Q: The target is a DUF3240 domain-containing protein from Gammaproteobacteria: MLIQNNSLEQLLVVIAPVEIKDDLVDTLMSLECVSGFNFSEIGGYSKTHSQYDIGEQVQGYRKLQRFEIVHQSIEEAIILKALKKVCRNAQIRYWISPINSMGHI

The starting antibody Fv, numbered sequentially along each chain, is: VH: QVQLQESGPELVKPGASVKISCKASGYDWTWDAISWVKQSNGKSLEWIGIIMIYNGVTNYNQKFKGKATLTVDQASSTAYMQLNSLTSEDSAVYYCVRLVADNLLKFYWGQGTTLTVSS VL: DIVLTQSPSSIYASLGERVTLTCKASQDISNYLNWFQQKPGKSPKTLIYRANRLADGVPSRFSGGGSGQDYSLTISSLEFEDIGIYYCLQFYNPPLTFGGGTRLEIK

Folding the sequences together gives this model.
Amino acid sequence: MLIQNNSLEQLLVVIAPVEIKDDLVDTLMSLECVSGFNFSEIGGYSKTHSQYDIGEQVQGYRKLQRFEIVHQSIEEAIILKALKKVCRNAQIRYWISPINSMGHI
Amino acid sequence: QVQLQESGPELVKPGASVKISCKASGYDWTWDAISWVKQSNGKSLEWIGIIMIYNGVTNYNQKFKGKATLTVDQASSTAYMQLNSLTSEDSAVYYCVRLVADNLLKFYWGQGTTLTVSS
Amino acid sequence: DIVLTQSPSSIYASLGERVTLTCKASQDISNYLNWFQQKPGKSPKTLIYRANRLADGVPSRFSGGGSGQDYSLTISSLEFEDIGIYYCLQFYNPPLTFGGGTRLEIK
Repeated sequence: MLIQNNSLEQLLVVIAPVEIKDDLVDTLMSLECVSGFNFSEIGGYSKTHSQYDIGEQVQGYRKLQRFEIVHQSIEEAIILKALKKVCRNAQIRYWISPINSMGHI
Repeated sequence: QVQLQESGPELVKPGASVKISCKASGYDWTWDAISWVKQSNGKSLEWIGIIMIYNGVTNYNQKFKGKATLTVDQASSTAYMQLNSLTSEDSAVYYCVRLVADNLLKFYWGQGTTLTVSS
Repeated sequence: DIVLTQSPSSIYASLGERVTLTCKASQDISNYLNWFQQKPGKSPKTLIYRANRLADGVPSRFSGGGSGQDYSLTISSLEFEDIGIYYCLQFYNPPLTFGGGTRLEIK
């Protein structure tokens, strides 16, 4: 059958400036619907160069934080609303992917 | 205070379509969802579908695909459900339900819209 | 689809009596369950969120419990205003589904 929407669990990926990392962690920790999340430091390129600091200008990329938040699909808006509140003036990128299956071994 | 106001009762003929409205007030609903529920014979409850306000994405109970269409109008803070090809089995009370994007995902029920399909 | 089975279908109890309603899910729903009350001719009113969280303005004689597949609603001391039909609702997986209801009457 068609692989579609209606995934029970979803993966939310958020790409954010390093400067708001602690605020994002605090926000995610306050949400009961989030049992856990991961983060990693990544390098990011943009076709617009206006946001680079001095270190980024030397390296040619921007240091960013990548968050992974597994959640139930019906709770998506709760998480996005809370993140929007933290990142009011920042244009954070996010995307949501279905999870076909998950568990513990 | 009432957070949702549904349109009034409808008496329609078989084969027609009807559009039931659900106006949200008092709160910014941008991150909320509107769900629709059919109650038959004052007892049996069935979920019709849900629409996410901020992006318009819908999820329908398979049983109601082709029967119901959910939309929103952000400018008027109003959600709509259209029911097509009405039969007597569509006679019921229809509730809109606001799912608030908070830690609890609180459910708030409208007052209901009675639909009577009769020749 | 997740099936919710409510029991009993009817309760006929005395004022001041402790009343317990049950809702059994066909699979683990991880407390993604609400309880609501519907009085005759009225729209539903949510009593309990997420299995055990009392809604604002609901009397403290109402409480929710259970986990996994087995959930309960308890009224510690029945009052006349508690007459109505009680439903459980799961929102763990679409389609959202309802129990068949428990009708509560006073002797």

A: All structures and binding effects here are computed predictions, untested by experiment.

Q: Heavy Tyr54 hydrogen-bonds to target Glu76 and rests against Ala77 and Leu80, while heavy Asp102 grazes target Ile78. What if Tyr54 goes to Phe and Asp102 to Ser?

A: The design is predicted to bind much more weakly, with no reliable pose. Phe lacks the hydroxyl for bonding to Glu76, a possible cause.

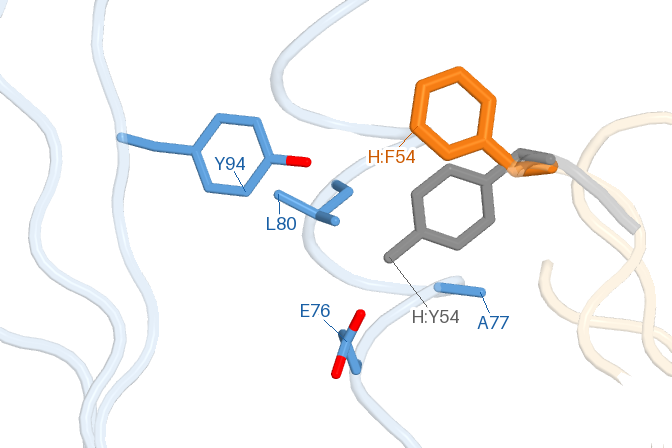
Heavy Tyr54 to Phe, overlaid on the parent pose near target Glu76 and Leu80 (old side chain gray, new orange, target blue). Only one of the repeated predictions is pictured each time, with dashes for its possible hydrogen bonds; the description keeps to bonds found in a majority of the models.

Q: Suppose heavy Tyr54 to Phe comes instead with light Arg50 to Glu, where Arg forms a salt bridge with target Glu75?

A: Predicted binding is again much weaker, and the pose uncertain. Besides the missing hydroxyl, Glu50 may repel Glu75.

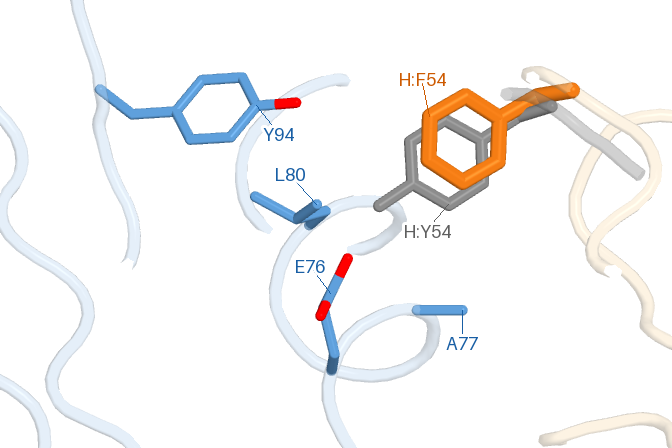
Heavy Tyr54 to Phe, overlaid on the parent pose near target Glu76 and Ala77.

Q: What about heavy Ala101 to Gly with light Tyr92 to Asp? Ala101 nestles against target Ala77 and Ile78, its backbone bonding to Lys81; Tyr92 skims target Leu8, Glu9 and Gln72.

A: This pair is predicted to bind far more weakly, without a dependable pose. Gly may loosen the loop, and Asp adds negative charge near Glu9.

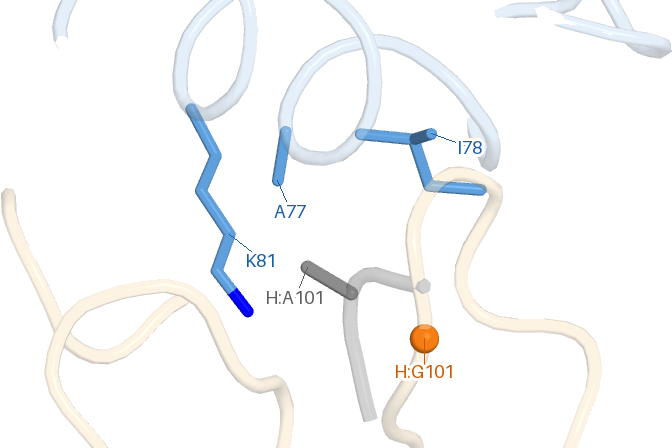
Heavy Ala101 to Gly, overlaid on the parent pose near target Ala77, Ile78 and Lys81.

Q: Light Tyr32 lies against target Gln72 and Glu75, hydrogen-bonding to the latter. How does Tyr32 to Asp fare?

A: It is predicted to bind more weakly. No pose is convincing, but an acid probably suits Glu75 poorly.

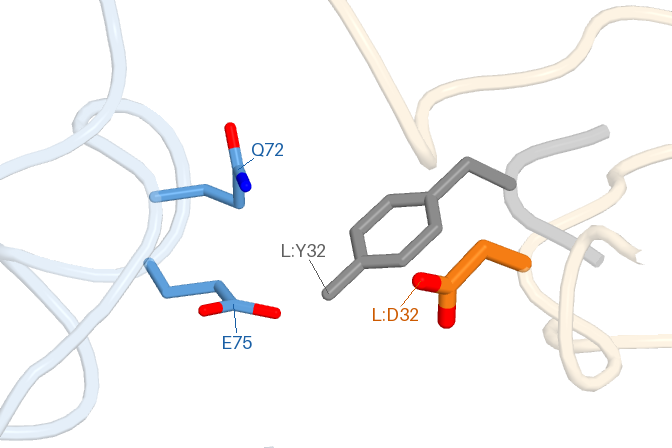
Light Tyr32 to Asp, with target Gln72 and Glu75.

Q: And heavy Leu104 to Pro, in CDR-H3, where Leu has no consistent target contact?

A: The design is predicted to bind more tightly and becomes the parent sequence. Pro only brushes target Glu32, but heavy Asp102 gains a salt bridge to target Lys81, and heavy Asn103 a hydrogen bond to the target Ser30 backbone. Proline may stiffen the loop, positioning these neighbors.

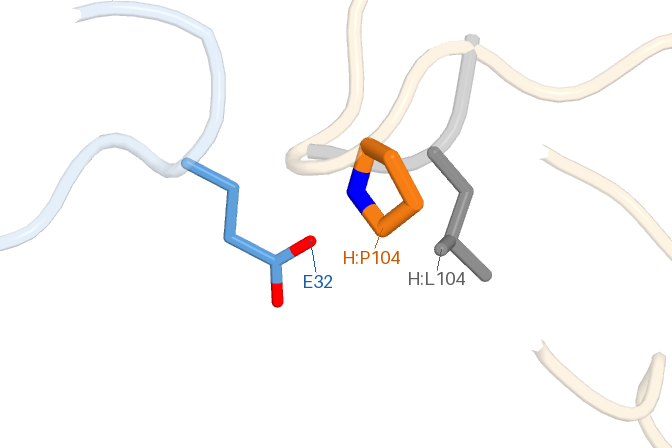
Heavy Leu104 to Pro, with target Glu32.

Q: Heavy Leu99 touches target Ile74. What follows from Leu99 to Phe, plus mutating the now salt-bridged heavy Asp102 to Met?

A: Much weaker binding is predicted. Phe still meets Ile74, while Met loses the bridge and only grazes target Ile78. Crowding or the lost charge could contribute.

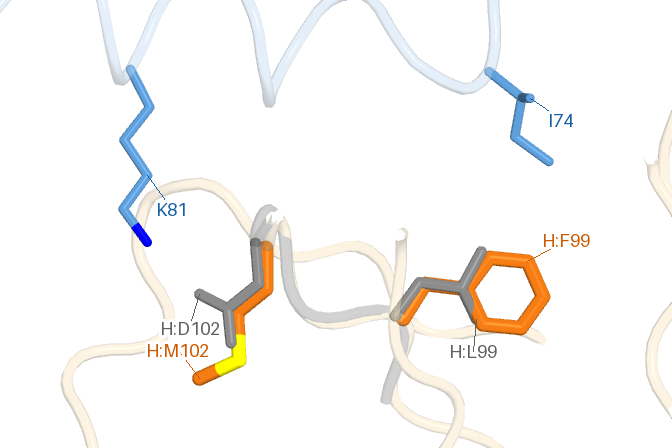
Heavy Leu99 to Phe and Asp102 to Met, with target Ile74 and Lys81.

Q: What if heavy Leu99 to Phe accompanies light Tyr92 to Asn, where Tyr now leans on target Gln72?

A: That design is predicted to bind more weakly. Phe keeps its Ile74 contact, but the smaller Asn hardly reaches Gln72. Both Phe99 designs lose ground, so the ring may fit poorly, though it never appears alone.

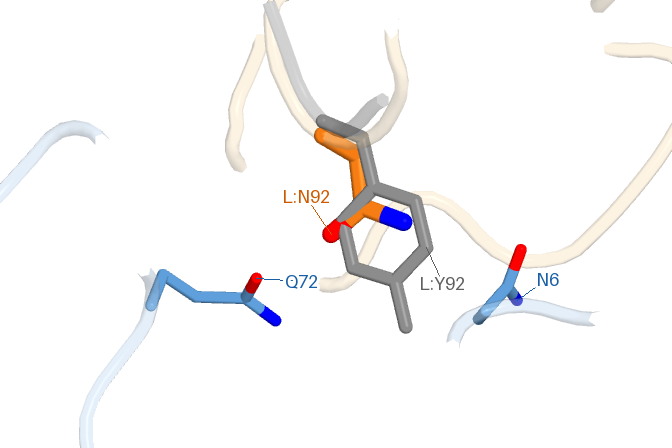
Light Tyr92 to Asn, with target Asn6 and Gln72.

Q: Light Gln27 makes no lasting contact, and light Phe91 sits against target Ile74. What do Gln27 to Trp and Phe91 to Tyr do?

A: Predicted binding is about unchanged, so the parent sequence stays. Trp merely skims target Gln4 and Asn6, and Tyr apparently does Phe's job at Ile74.

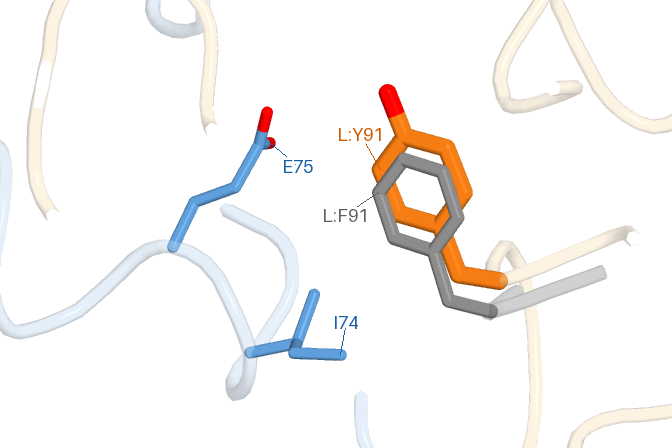
Light Phe91 to Tyr, with target Ile74 and Glu75.

Q: How about heavy Asn55 to Gln and light Tyr92 to Phe? Asn55 brushes target Glu76, and Tyr92 rests on target Gln72.

A: Though conservative, they are predicted to bind much more weakly. No trustworthy pose emerges, and the contacts leave the drop unexplained.

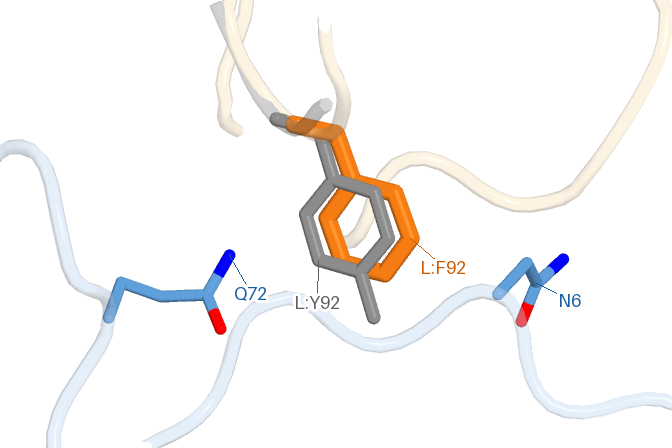
Light Tyr92 to Phe, overlaid on the parent pose near target Asn6 and Gln72.

Q: Heavy Met52 just reaches target Ala77, and light Tyr32 still engages target Gln72 and Glu75. What of Met52 to Gln with Tyr32 to Arg?

A: Together they are predicted to bind more tightly, and both enter the parent sequence. Gln hydrogen-bonds to target Glu76 and Arg forms a salt bridge with Glu75, although heavy Leu105 loses contact with target Ile74. Both plausibly complement this acidic stretch of helix, so neither gets sole credit.

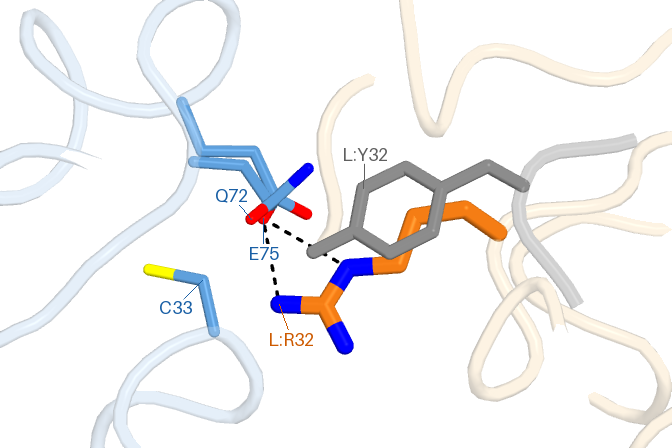
Light Tyr32 to Arg, with target Cys33, Gln72 and Glu75.

Q: Next come heavy Asp102 to Val and Asn103 to Asp. Asp102 pairs with target Lys81; Asn103 bonds to the backbone of target Ser30 and Glu32 and touches Leu31.

A: The prediction is essentially level, and neither is kept. The salt bridge goes, and Asp103 retains the Glu32 backbone bond but sits near that residue's like charge. New hydrogen bonds may compensate, from light Arg32 to the target Cys33 backbone and light Tyr92 to target Glu9.

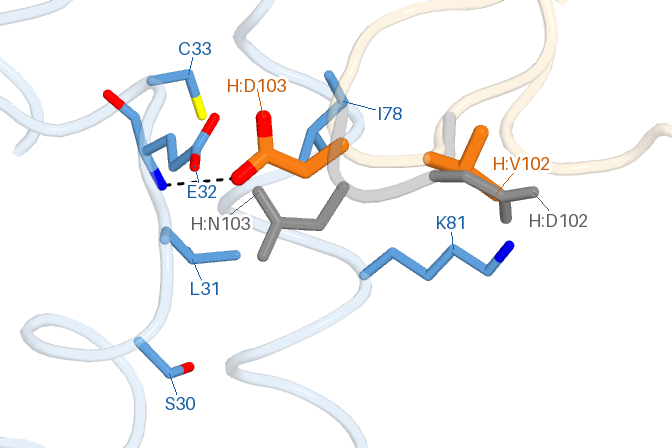
Heavy Asp102 to Val and Asn103 to Asp, with target Ser30, Glu32 and Lys81.

Q: Light Asn93 grazes target Leu8 and Gln72, and light Pro94 contacts Leu8. What happens with Asn93 to Lys and Pro94 to Val?

A: Predicted binding stays much the same, as does the parent sequence. Lys meets target Asn6 and Val keeps the Leu8 contact, suggesting a tolerant edge.

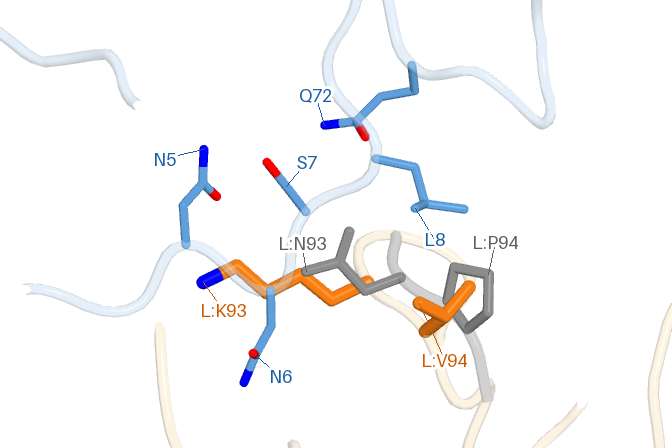
Light Asn93 to Lys and Pro94 to Val, with target Asn6, Leu8 and Gln72.

Q: Light Arg50 now touches target Glu32 while bridging to Glu75, and light Phe91 contacts target Ile74 and Glu75. What about Arg50 to Trp with Phe91 to Tyr?

A: This design is predicted to bind more tightly, and both mutations carry forward. Trp and heavy Pro104 lie against Glu32, Tyr stays on Ile74, and light Arg32 bonds to the target Cys33 backbone. With Arg32 pairing with Glu75, a broad ring may serve better here than another charge. Tyr91's earlier neutral pairing points toward Trp, without isolating it.

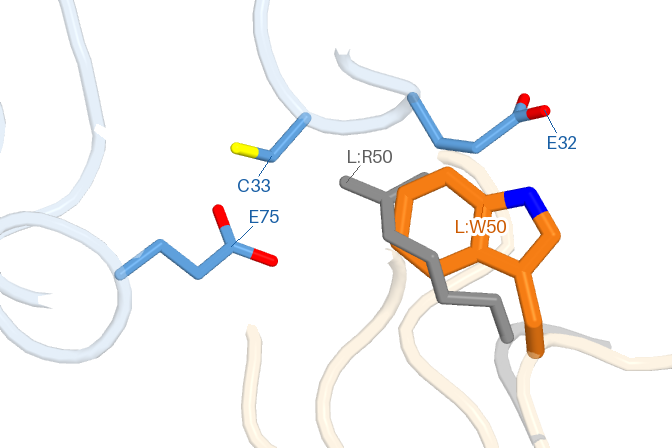
Light Arg50 to Trp, with target Glu32, Cys33 and Glu75.

Q: And heavy Ala101 to Gly with heavy Asn103 to Lys? Ala101 still contacts target Ala77, Ile78 and Lys81, and Asn103 holds the backbone of target Ser30 and Glu32.

A: Binding is predicted to be far weaker. Gly keeps its backbone bond to Lys81 but loses Ala77 and Ile78; Lys bonds to Ser30 but no longer to Glu32. Both losses probably loosen CDR-H3's grip.

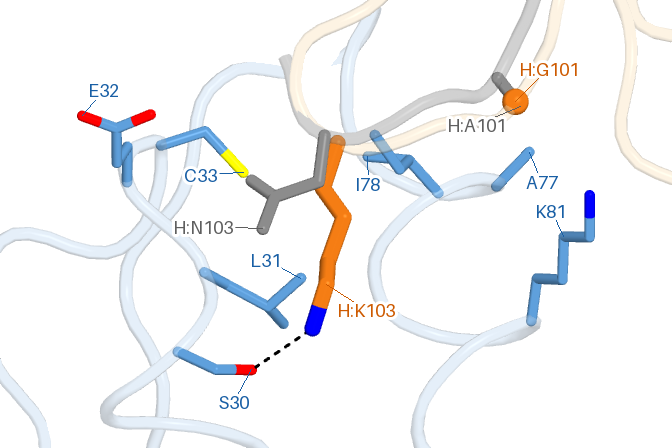
Heavy Ala101 to Gly and Asn103 to Lys, with target Ser30, Glu32, Ala77 and Ile78.

Q: Heavy Leu105 lies against target Ile74 and Ile78, and light Arg53 forms a salt bridge with target Glu32. What about Leu105 to Tyr and Arg53 to His?

A: The pair is predicted to bind much more weakly, with no credible pose. Tyr may crowd the isoleucines, and mostly neutral His is a poor salt-bridge partner.

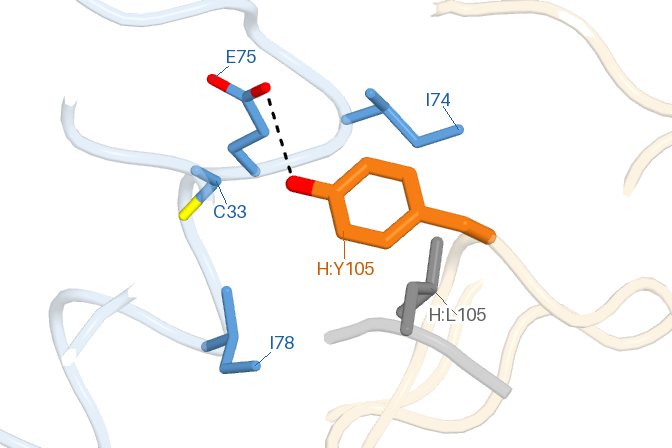
Heavy Leu105 to Tyr, with target Ile74 and Ile78.

Q: Which design is best overall?

A: The one combining heavy Met52 to Gln and Leu104 to Pro with light Tyr32 to Arg, Arg50 to Trp and Phe91 to Tyr. It is predicted to bind much more tightly than the start, with moderate confidence in the interface: VH: QVQLQESGPELVKPGASVKISCKASGYDWTWDAISWVKQSNGKSLEWIGIIQIYNGVTNYNQKFKGKATLTVDQASSTAYMQLNSLTSEDSAVYYCVRLVADNPLKFYWGQGTTLTVSS VL: DIVLTQSPSSIYASLGERVTLTCKASQDISNRLNWFQQKPGKSPKTLIYWANRLADGVPSRFSGGGSGQDYSLTISSLEFEDIGIYYCLQYYNPPLTFGGGTRLEIK

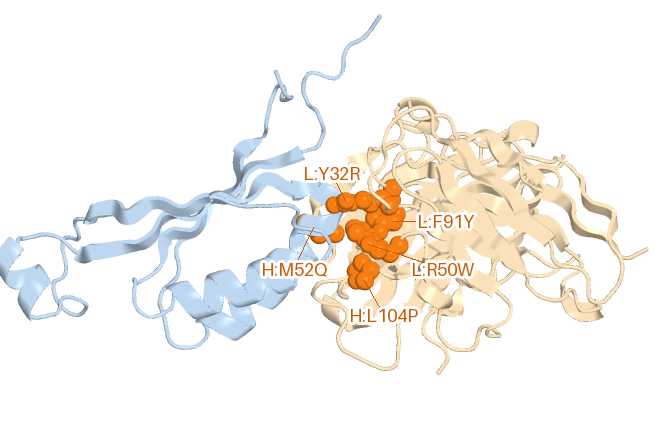
The final complex, target pale blue and binder pale orange, with mutated side chains as orange spheres.

Q: What does this target want from a binder?

A: The predictions favor compact nonpolar side chains at heavy Leu99, Ala101 and Leu105 against target Ile74, Ala77 and Ile78, flanked by aromatic heavy Trp31 and light Tyr91. Target Glu76 suits hydrogen-bond donors, heavy Gln52 and Tyr54, while target Glu75 and Glu32 suit positive light Arg32 and Arg53. Light Trp50 covers Glu32, light Tyr92 meets target Gln72, and heavy Pro104 seems to position Asn103 against the target backbone.

They disfavor an acid at light 32. Less certainly, since these mutations come in pairs, they argue against an acid at light 50, rings at heavy 99 or 105, Gly at heavy 101, and replacing heavy Tyr54 or light Tyr92.